An arginine stands out at this site on the DUF4154 domain-containing protein from Halioxenophilus aromaticivorans, a charged residue on a strand beside a largely hydrophobic helical surface. The binder is a 64-residue miniprotein. Every structure and binding outcome here is a computed prediction, and none is measured in an assay.

Target sequence: MLGLLLSRRRFTAKLAIALAGVYCGLVMAEDPKQQVVKAAFVFNIAKFVSWPATNQSTNQLRICSYNTSPLGTGGELLKRRKFHGKPVVLATLEQWEGINRCTILLVSADNLTRFESDRLTAEPKSTLVIADFTQHDDLAGVAYEGVHVSLVRKGTRIGFEINLTGLEESGLKVSSELLKLADIVERPR

Starting binder: MEPSFDFDVYSGSDRDEAREAIIALLEKHGIDPDSPGFDFLVDLFMDFFEDEDTGDFYFFRARQ

Co-folded model of the target and the binder:
């Protein structure tokens, strides 16, 4: 309601139909503001990564997930963005053979075992793998094969951890500014 | 069903207002505004929330 009234995008309010099924019932839904913060981190992390031109679609930034609505409200905001002049597209990864069309793969903690199994069948060539461990404190600080960046939470603080060895092996190029961004968000006390 | 949408998403062109909302969002999520580079992080978030076509910013309403 308020979003529809405040947005010049009244005709884009058809997106709100997809949000019509807001459920506050049996499942503890993640705070939409946290989803937005995570989406902003995903977008900003991507700014400091360079993909080989030969292995990526040149017409979009394709963010894949095993889940159909990754990052919830944050995902809806991501779809409104341009990345180096290209649209941002969220896609469900139905089958692993589609992995090399993904610029980014978002892996929830619940899908980590599936990701590990799929990766054994074929190593992604140029996909940035970002795991979301913000709801699973026991996964923070642990390096996982094929995961390049992990979103983590310490108390109320959201940050991320970088697997430098994994990034170096992946053929992705990473700006030193990514390390600076990680230090900013991890700055303790 | 014809759902009732209760979104706290709104937009506006006031850059100072957008910046204040983003600072509040970052502080709520535990990022210290006195950290070196905080303004750089705010600027990155400002860019994420800006609609490139209109120049307006998208916000969440602060939770109660």
């Amino acid at each position: 309601m308020l979003g529809l009234l405040l947005s010049r995008r009244r005709f884009t309010a058809k997106l709100a139909i997809a949000l019509a099924g807001v459920y506050c019932g049996l499942v503890m839904a993640e705070d939409p503001k946290q989803q937005v913060v995570k989406a902003a981190f995903v977008f900003n992390i991507a700014k400091f990564v360079s993909w080989p031109a030969t292995n990526q679609s040149t017409n979009q930034l394709r963010i894949c997930s095993y889940n159909t609505s990754p990052l919830g409200t944050g995902g809806e905001l991501l779809k409104r963005r341009k990345f180096h002049g290209k649209p941002v597209v969220l896609a469900t990864l139905e089958q692993w053979e589609g992995i090399n069309r993904c610029t980014i793969l978002l892996v929830s903690a619940d899908n980590l075992t599936r990701f590990e199994s799929d990766r054994l069948t074929a190593e992604p060539k140029s996909t940035l793998v970002i795991a979301d461990f913000t709801q699973h404190d026991d996964l923070a600080g642990v390096a996982y094969e094929g995961v390049h960046v992990s979103l983590v939470r310490k108390g109320t603080r959201i940050g991320f951890e970088i697997n430098l060895t994994g990034l170096e092996e992946s053929g992705l190029k990473v700006s030193s500014e990514l390390l600076k961004l990680a230090d900013i968000v991890e700055r303790p006390r | 069903m014809e759902p009732s949408f209760d979104f706290d998403v709104y937009s506006g062109s006031d850059r100072d207002e957008a910046r204040e909302a983003i600072i509040a969002l970052l502080e709520k999520h535990g990022i210290d505004p006195d950290s070196p580079g905080f303004d750089f992080l705010v600027d990155l978030f400002m860019d994420f929330f800006e609609d490139e076509d209109t120049g307006d910013f998208y916000f969440f309403r602060a939770r109660q």

That arginine is the target's Arg81. In the starting model, the binder's second helix lays Leu44, Phe45, Phe48 and Phe49 across the surface beside it, while Leu25 and His29 on the first helix meet the target's Lys33 and Val37. Each variant is compared with its parent, the best design so far.

The first variant changes phenylalanine 5 to alanine and aspartate 47 to tyrosine. Next to the parent, it is predicted to bind far worse. Binder Phe5, in a loop, has no steady contact, but Asp47 forms a salt bridge with the target's Lys47 and a backbone hydrogen bond to Arg81. The variant has no reliable placement on the target. Losing the charge pair is a plausible cause, though the substitutions cannot be separated.

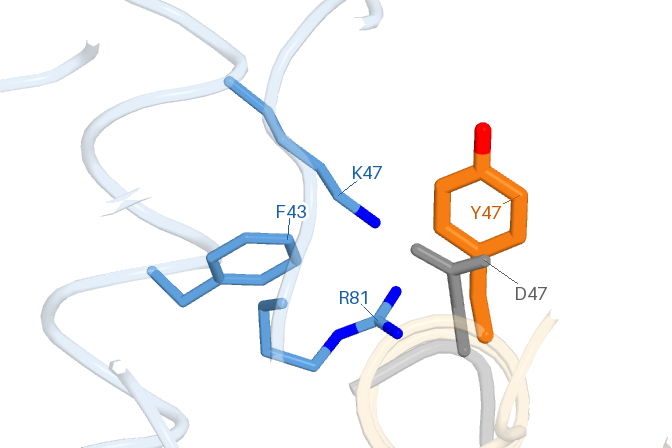
Aspartate 47 to tyrosine, laid onto the parent's pose near target Phe43, Lys47 and Arg81, with the old side chain gray, the new one orange and target residues blue. Each close-up shows one of several predicted models, with close polar atoms joined by dashes; the text goes by what most predictions agree on, which may be fewer bonds.

Changing tyrosine 10 to tryptophan would probably compromise binding. Tyr10 sits on the binder's first strand without lasting target contact, and the variant's position is uncertain. The contacts do not explain the loss.

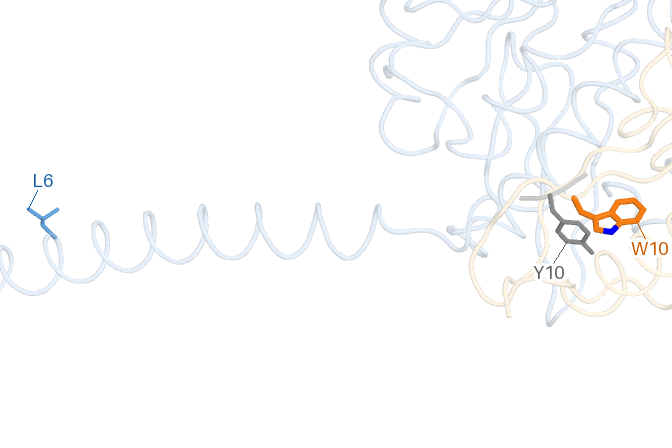
Tyrosine 10 to tryptophan, with target Leu6.

Put simply, phenylalanine 7 to tyrosine makes the binder stick less tightly in the prediction. The substitution adds only a hydroxyl to a loop residue that makes no consistent contact, yet the model no longer settles on a pose. The reason is unclear.

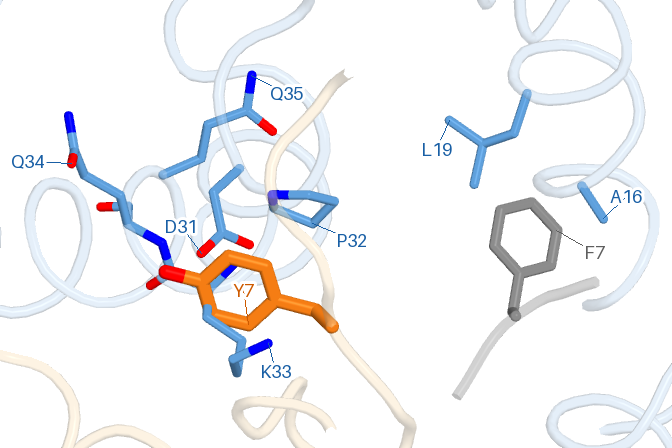
Phenylalanine 7 to tyrosine, laid onto the parent's pose near target Asp31, Pro32, Lys33 and Gln34.

With histidine 29 to isoleucine and phenylalanine 48 to methionine together, the model estimates diminished binding. Binder His29 rests against the target's Lys33, Gln34 and Val37. Binder Phe48 fills a pocket lined by Ala39, Ala40, Phe43, Leu77, Leu78 and Arg81. Both replacements are hydrophobic, but neither has a flat ring, and no dependable pose emerges. Either could be responsible.

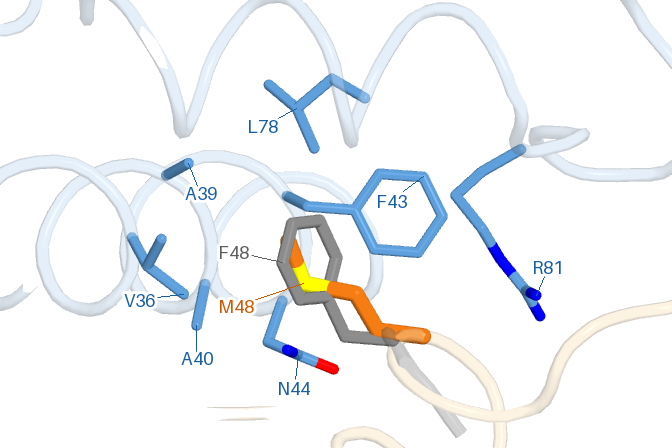
Phenylalanine 48 to methionine, among target Ala39, Ala40, Phe43, Leu78 and Arg81.

When it comes to arginine 63 to glutamine, predicted binding gets worse. This removes a positive charge from the binder's tail, which does not steadily touch the target. The variant docks ambiguously, and no lost contact accounts for that.

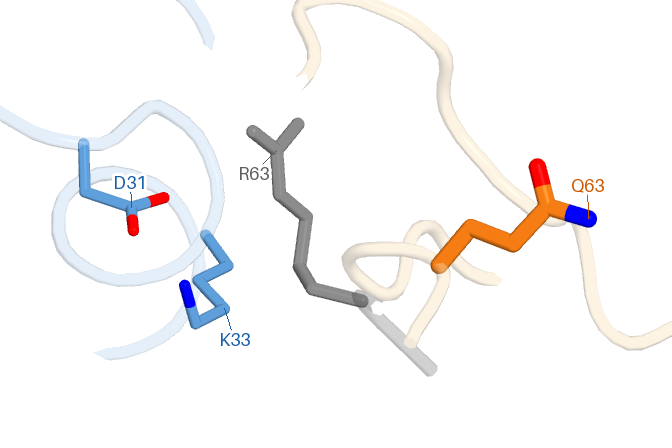
Arginine 63 to glutamine, with target Asp31 and Lys33.

The computed effect of aspartate 47 to leucine with phenylalanine 60 to valine is strongly detrimental. Leucine cannot pair with the target's Lys47, and valine has less reach than Phe60, which extends from the binder's second strand to the target's Val36 and Leu77. The model finds no convincing complex, perhaps because a charge pair and a hydrophobic contact go at once.

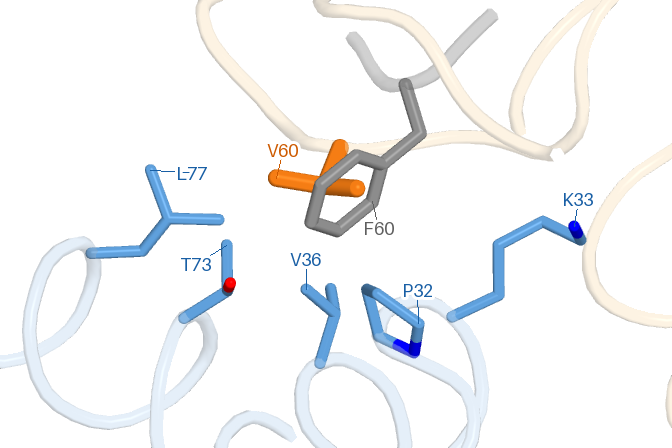
Phenylalanine 60 to valine, laid onto the parent's pose near target Lys33, Val36 and Leu77.

Next to the parent, the phenylalanine 49 to threonine variant is predicted to bind far worse. Phe49, on the binder's second helix, also covers the target's Val36 and Leu77, and with threonine the pose becomes unreliable. A small, polar, beta-branched residue probably suits neither this greasy patch nor the helix. The starting design remains the parent.

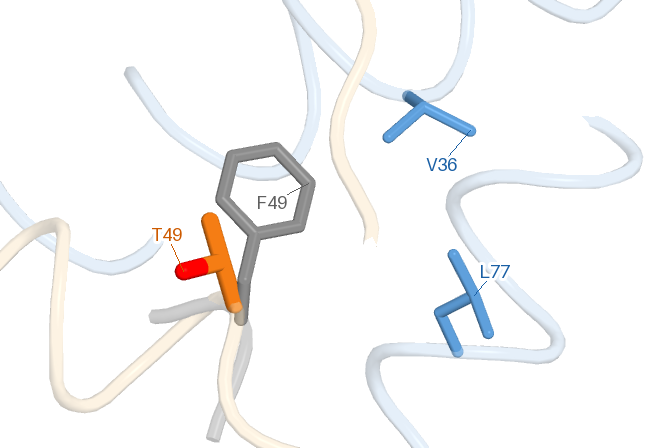
Phenylalanine 49 to threonine, beside target Val36 and Leu77.

Changing histidine 29 to phenylalanine would probably improve binding greatly. The new ring keeps histidine's contacts with the target's Lys33, Gln34 and Val37 and adds Arg153 and Ile158. The residue also gains a backbone-to-backbone hydrogen bond with Ile158. A larger, nonpolar ring seems to fit better between Val37 and Ile158, tying the binder's first helix to a target strand. This variant becomes the parent.

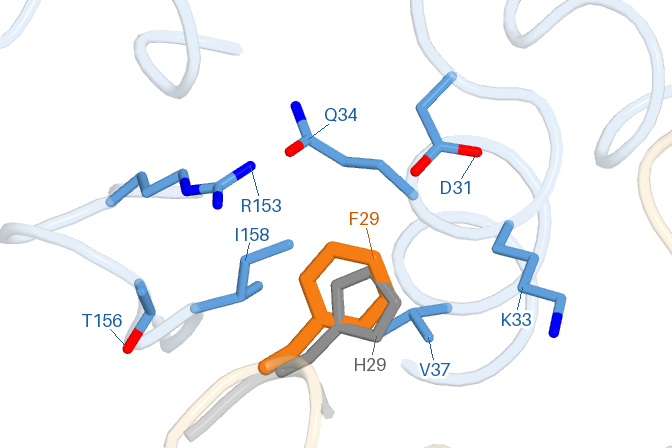
Histidine 29 to phenylalanine, among target Lys33, Gln34, Val37, Arg153 and Ile158.

Put simply, isoleucine 31 to histidine with phenylalanine 49 to leucine makes the binder stick more tightly in the model. Binder Ile31, in the loop after the first helix, only grazes the target's Ile158 and Val185. His31 lies against Arg157 and Val185 and hydrogen bonds to the Ile158 backbone. Leu49 merely brushes Val36, Leu77 and Arg81, but unlike threonine it stays nonpolar and favors a helix.

Elsewhere, binder Leu41 gains contact with the target's Phe41, and binder Glu52 settles against Arg81 and hydrogen bonds to the Lys82 backbone. Binder Phe29 loses Arg153, and Glu50 loses its backbone bond to Arg81. The histidine's new bond is an appealing explanation for the gain, but neither substitution is tested alone. Both carry forward into the new parent.

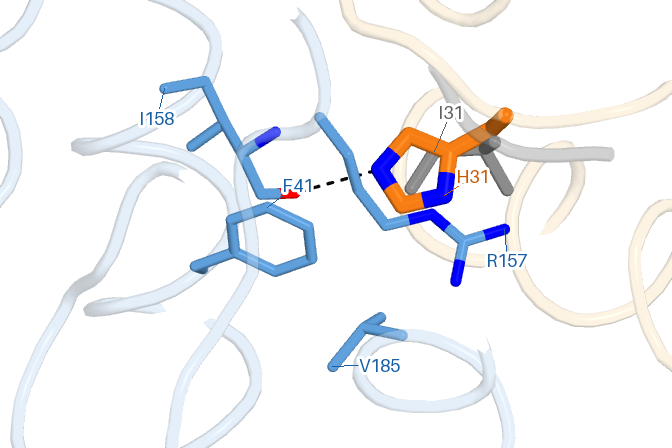
Isoleucine 31 to histidine, with target Phe41, Arg157, Ile158 and Val185.

For the reversion of phenylalanine 29 to histidine, the model estimates sharply diminished binding. The parent's ring touches the target's Lys33, Gln34, Val37 and Ile158, whereas the histidine variant has no well-defined pose. The preference for phenylalanine thus holds with His31 and Leu49 present, and Phe29 stays.

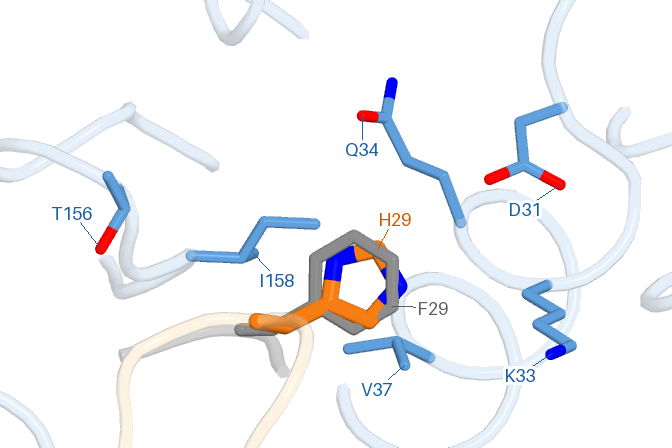
Phenylalanine 29 to histidine, near target Lys33, Gln34, Val37 and Ile158.

With phenylalanine 48 to glutamate, predicted binding gets much worse. The binder adopts a different pose, in which Glu48 is out of the pocket and lies against the target's Lys47 and Phe48. Burying a carboxylate among alanines, leucines and a phenylalanine is probably too costly, even with Arg81 at the rim.

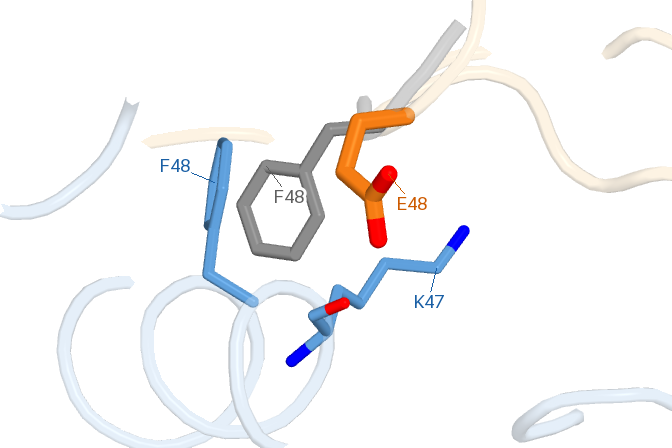
Phenylalanine 48 to glutamate, with the parent laid onto the new pose beside target Lys47 and Phe48.

The modelled effect of phenylalanine 5 to leucine with phenylalanine 48 to tyrosine is strongly detrimental. In this parent, binder Phe5 touches the target's Thr73, so both substitutions alter interface residues, and the variant cannot be placed with confidence. The pocket may have no room or partner for a tyrosine hydroxyl, though the smaller residue at position 5 could also contribute.

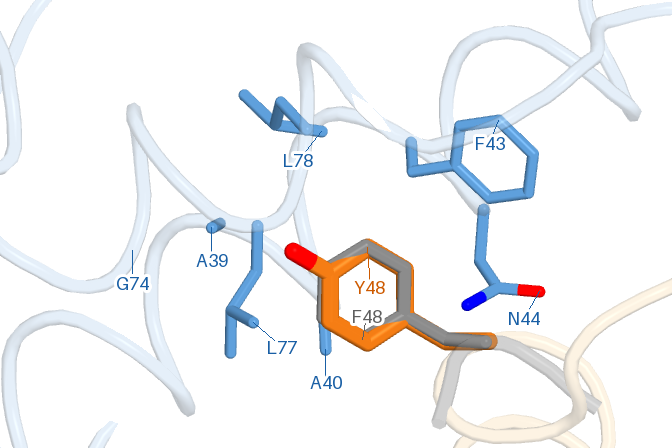
Phenylalanine 48 to tyrosine, among target Ala39, Ala40, Phe43, Leu77 and Leu78.

Next to the parent, the variant with aspartate 47 to asparagine and phenylalanine 48 to valine is expected to bind far worse. Again the pose changes. Neutral Asn47 keeps neither the salt bridge nor any other steady contact, and Val48 meets the target's Lys47 and Phe48 instead of the pocket. Valine is probably too short to fill that space, but its share cannot be separated from the lost charge.

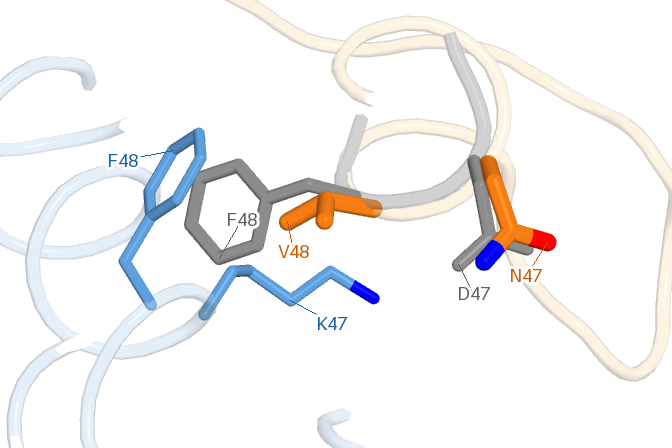
Phenylalanine 48 to valine and aspartate 47 to asparagine, with the parent laid onto the new pose beside target Lys47 and Phe48.

Changing phenylalanine 7 to methionine and glutamate 52 to proline would probably leave binding about the same. Binder Phe7 now rests on the target's Pro32 and Thr73, and Met7 shifts to Val36 and Leu77. Pro52 gives up the salt bridge with Arg81 and the bond to Lys82, only skimming Arg80 and Arg81. Binder Glu50 regains its backbone bond to Arg81, while Phe5 leaves Thr73. These gains and losses may offset each other, and the parent is kept.

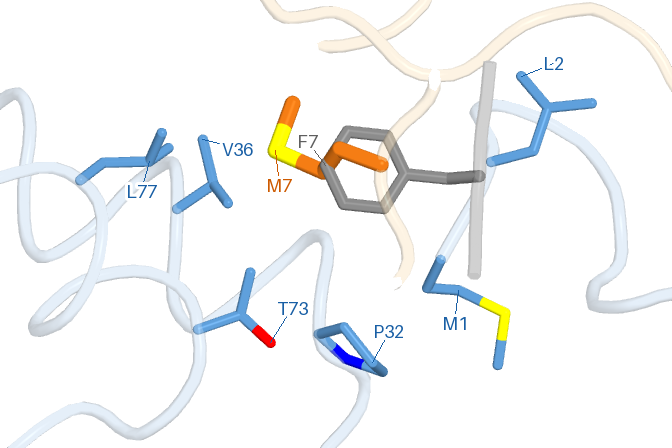
Phenylalanine 7 to methionine, with target Pro32, Val36, Thr73 and Leu77.

Put simply, phenylalanine 7 to glutamate with phenylalanine 45 to tyrosine makes the binder stick far less tightly in the prediction. Glu7 holds no steady contact. Binder Phe45 sits on the target's Val37, Ala40 and Phe41, and Tyr45 hydrogen bonds to the Val37 backbone but loses Phe41. Binder Leu41 also loses the target's Phe41, and Leu44 loses the target's Phe48. One new hydrogen bond apparently does not repay the lost hydrophobic packing, although either substitution could drive the decline.

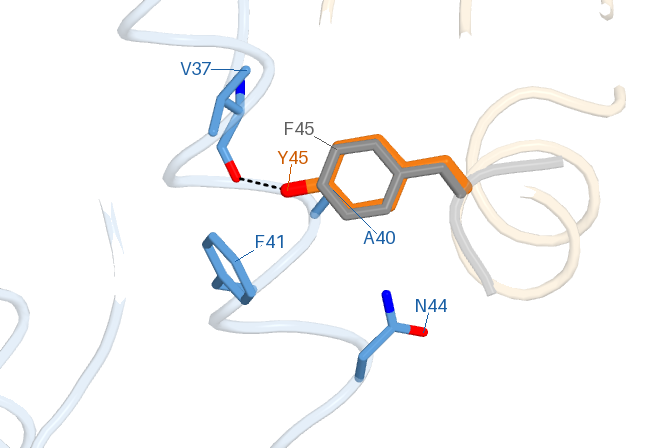
Phenylalanine 45 to tyrosine, beside target Val37, Ala40, Phe41 and Asn44.

The best design overall carries histidine 29 to phenylalanine, isoleucine 31 to histidine and phenylalanine 49 to leucine. It has a confidently modelled interface and is predicted to bind far better than the start.

Final binder: MEPSFDFDVYSGSDRDEAREAIIALLEKFGHDPDSPGFDFLVDLFMDFLEDEDTGDFYFFRARQ

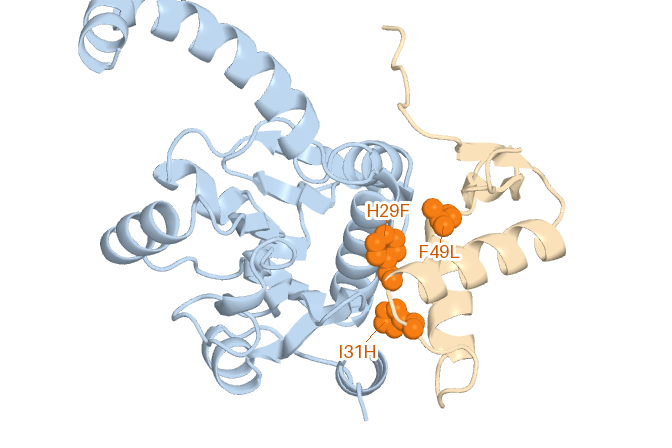
The whole final complex, with the target pale blue, the binder pale orange and the side chains that differ from the start as orange spheres.

For this target, the predictions favor a hydrophobic core with polar contacts at its edges. Binder position 48 does best with phenylalanine in the pocket by the target's Phe43, Leu77 and Leu78, supported by Phe45, Leu44 and Leu41 along the same helix. Position 29 clearly prefers phenylalanine to histidine between the target's Val37 and Ile158. Histidine at 31, bonding to the Ile158 backbone, is favored together with leucine at 49. Aspartate at 47, opposite the target's Lys47, is worth keeping, though it is only ever replaced alongside another residue. The salt bridge from Glu52 to Arg81 looks more negotiable, at least with methionine at 7.

The predictions argue against a charge at 48, threonine at 49, and tyrosine at 7. Paired substitutions also cast doubt on smaller residues at 48 and added hydroxyls at 45 or 48. Positions without steady contacts, such as 10 and 63, should not be assumed free to change.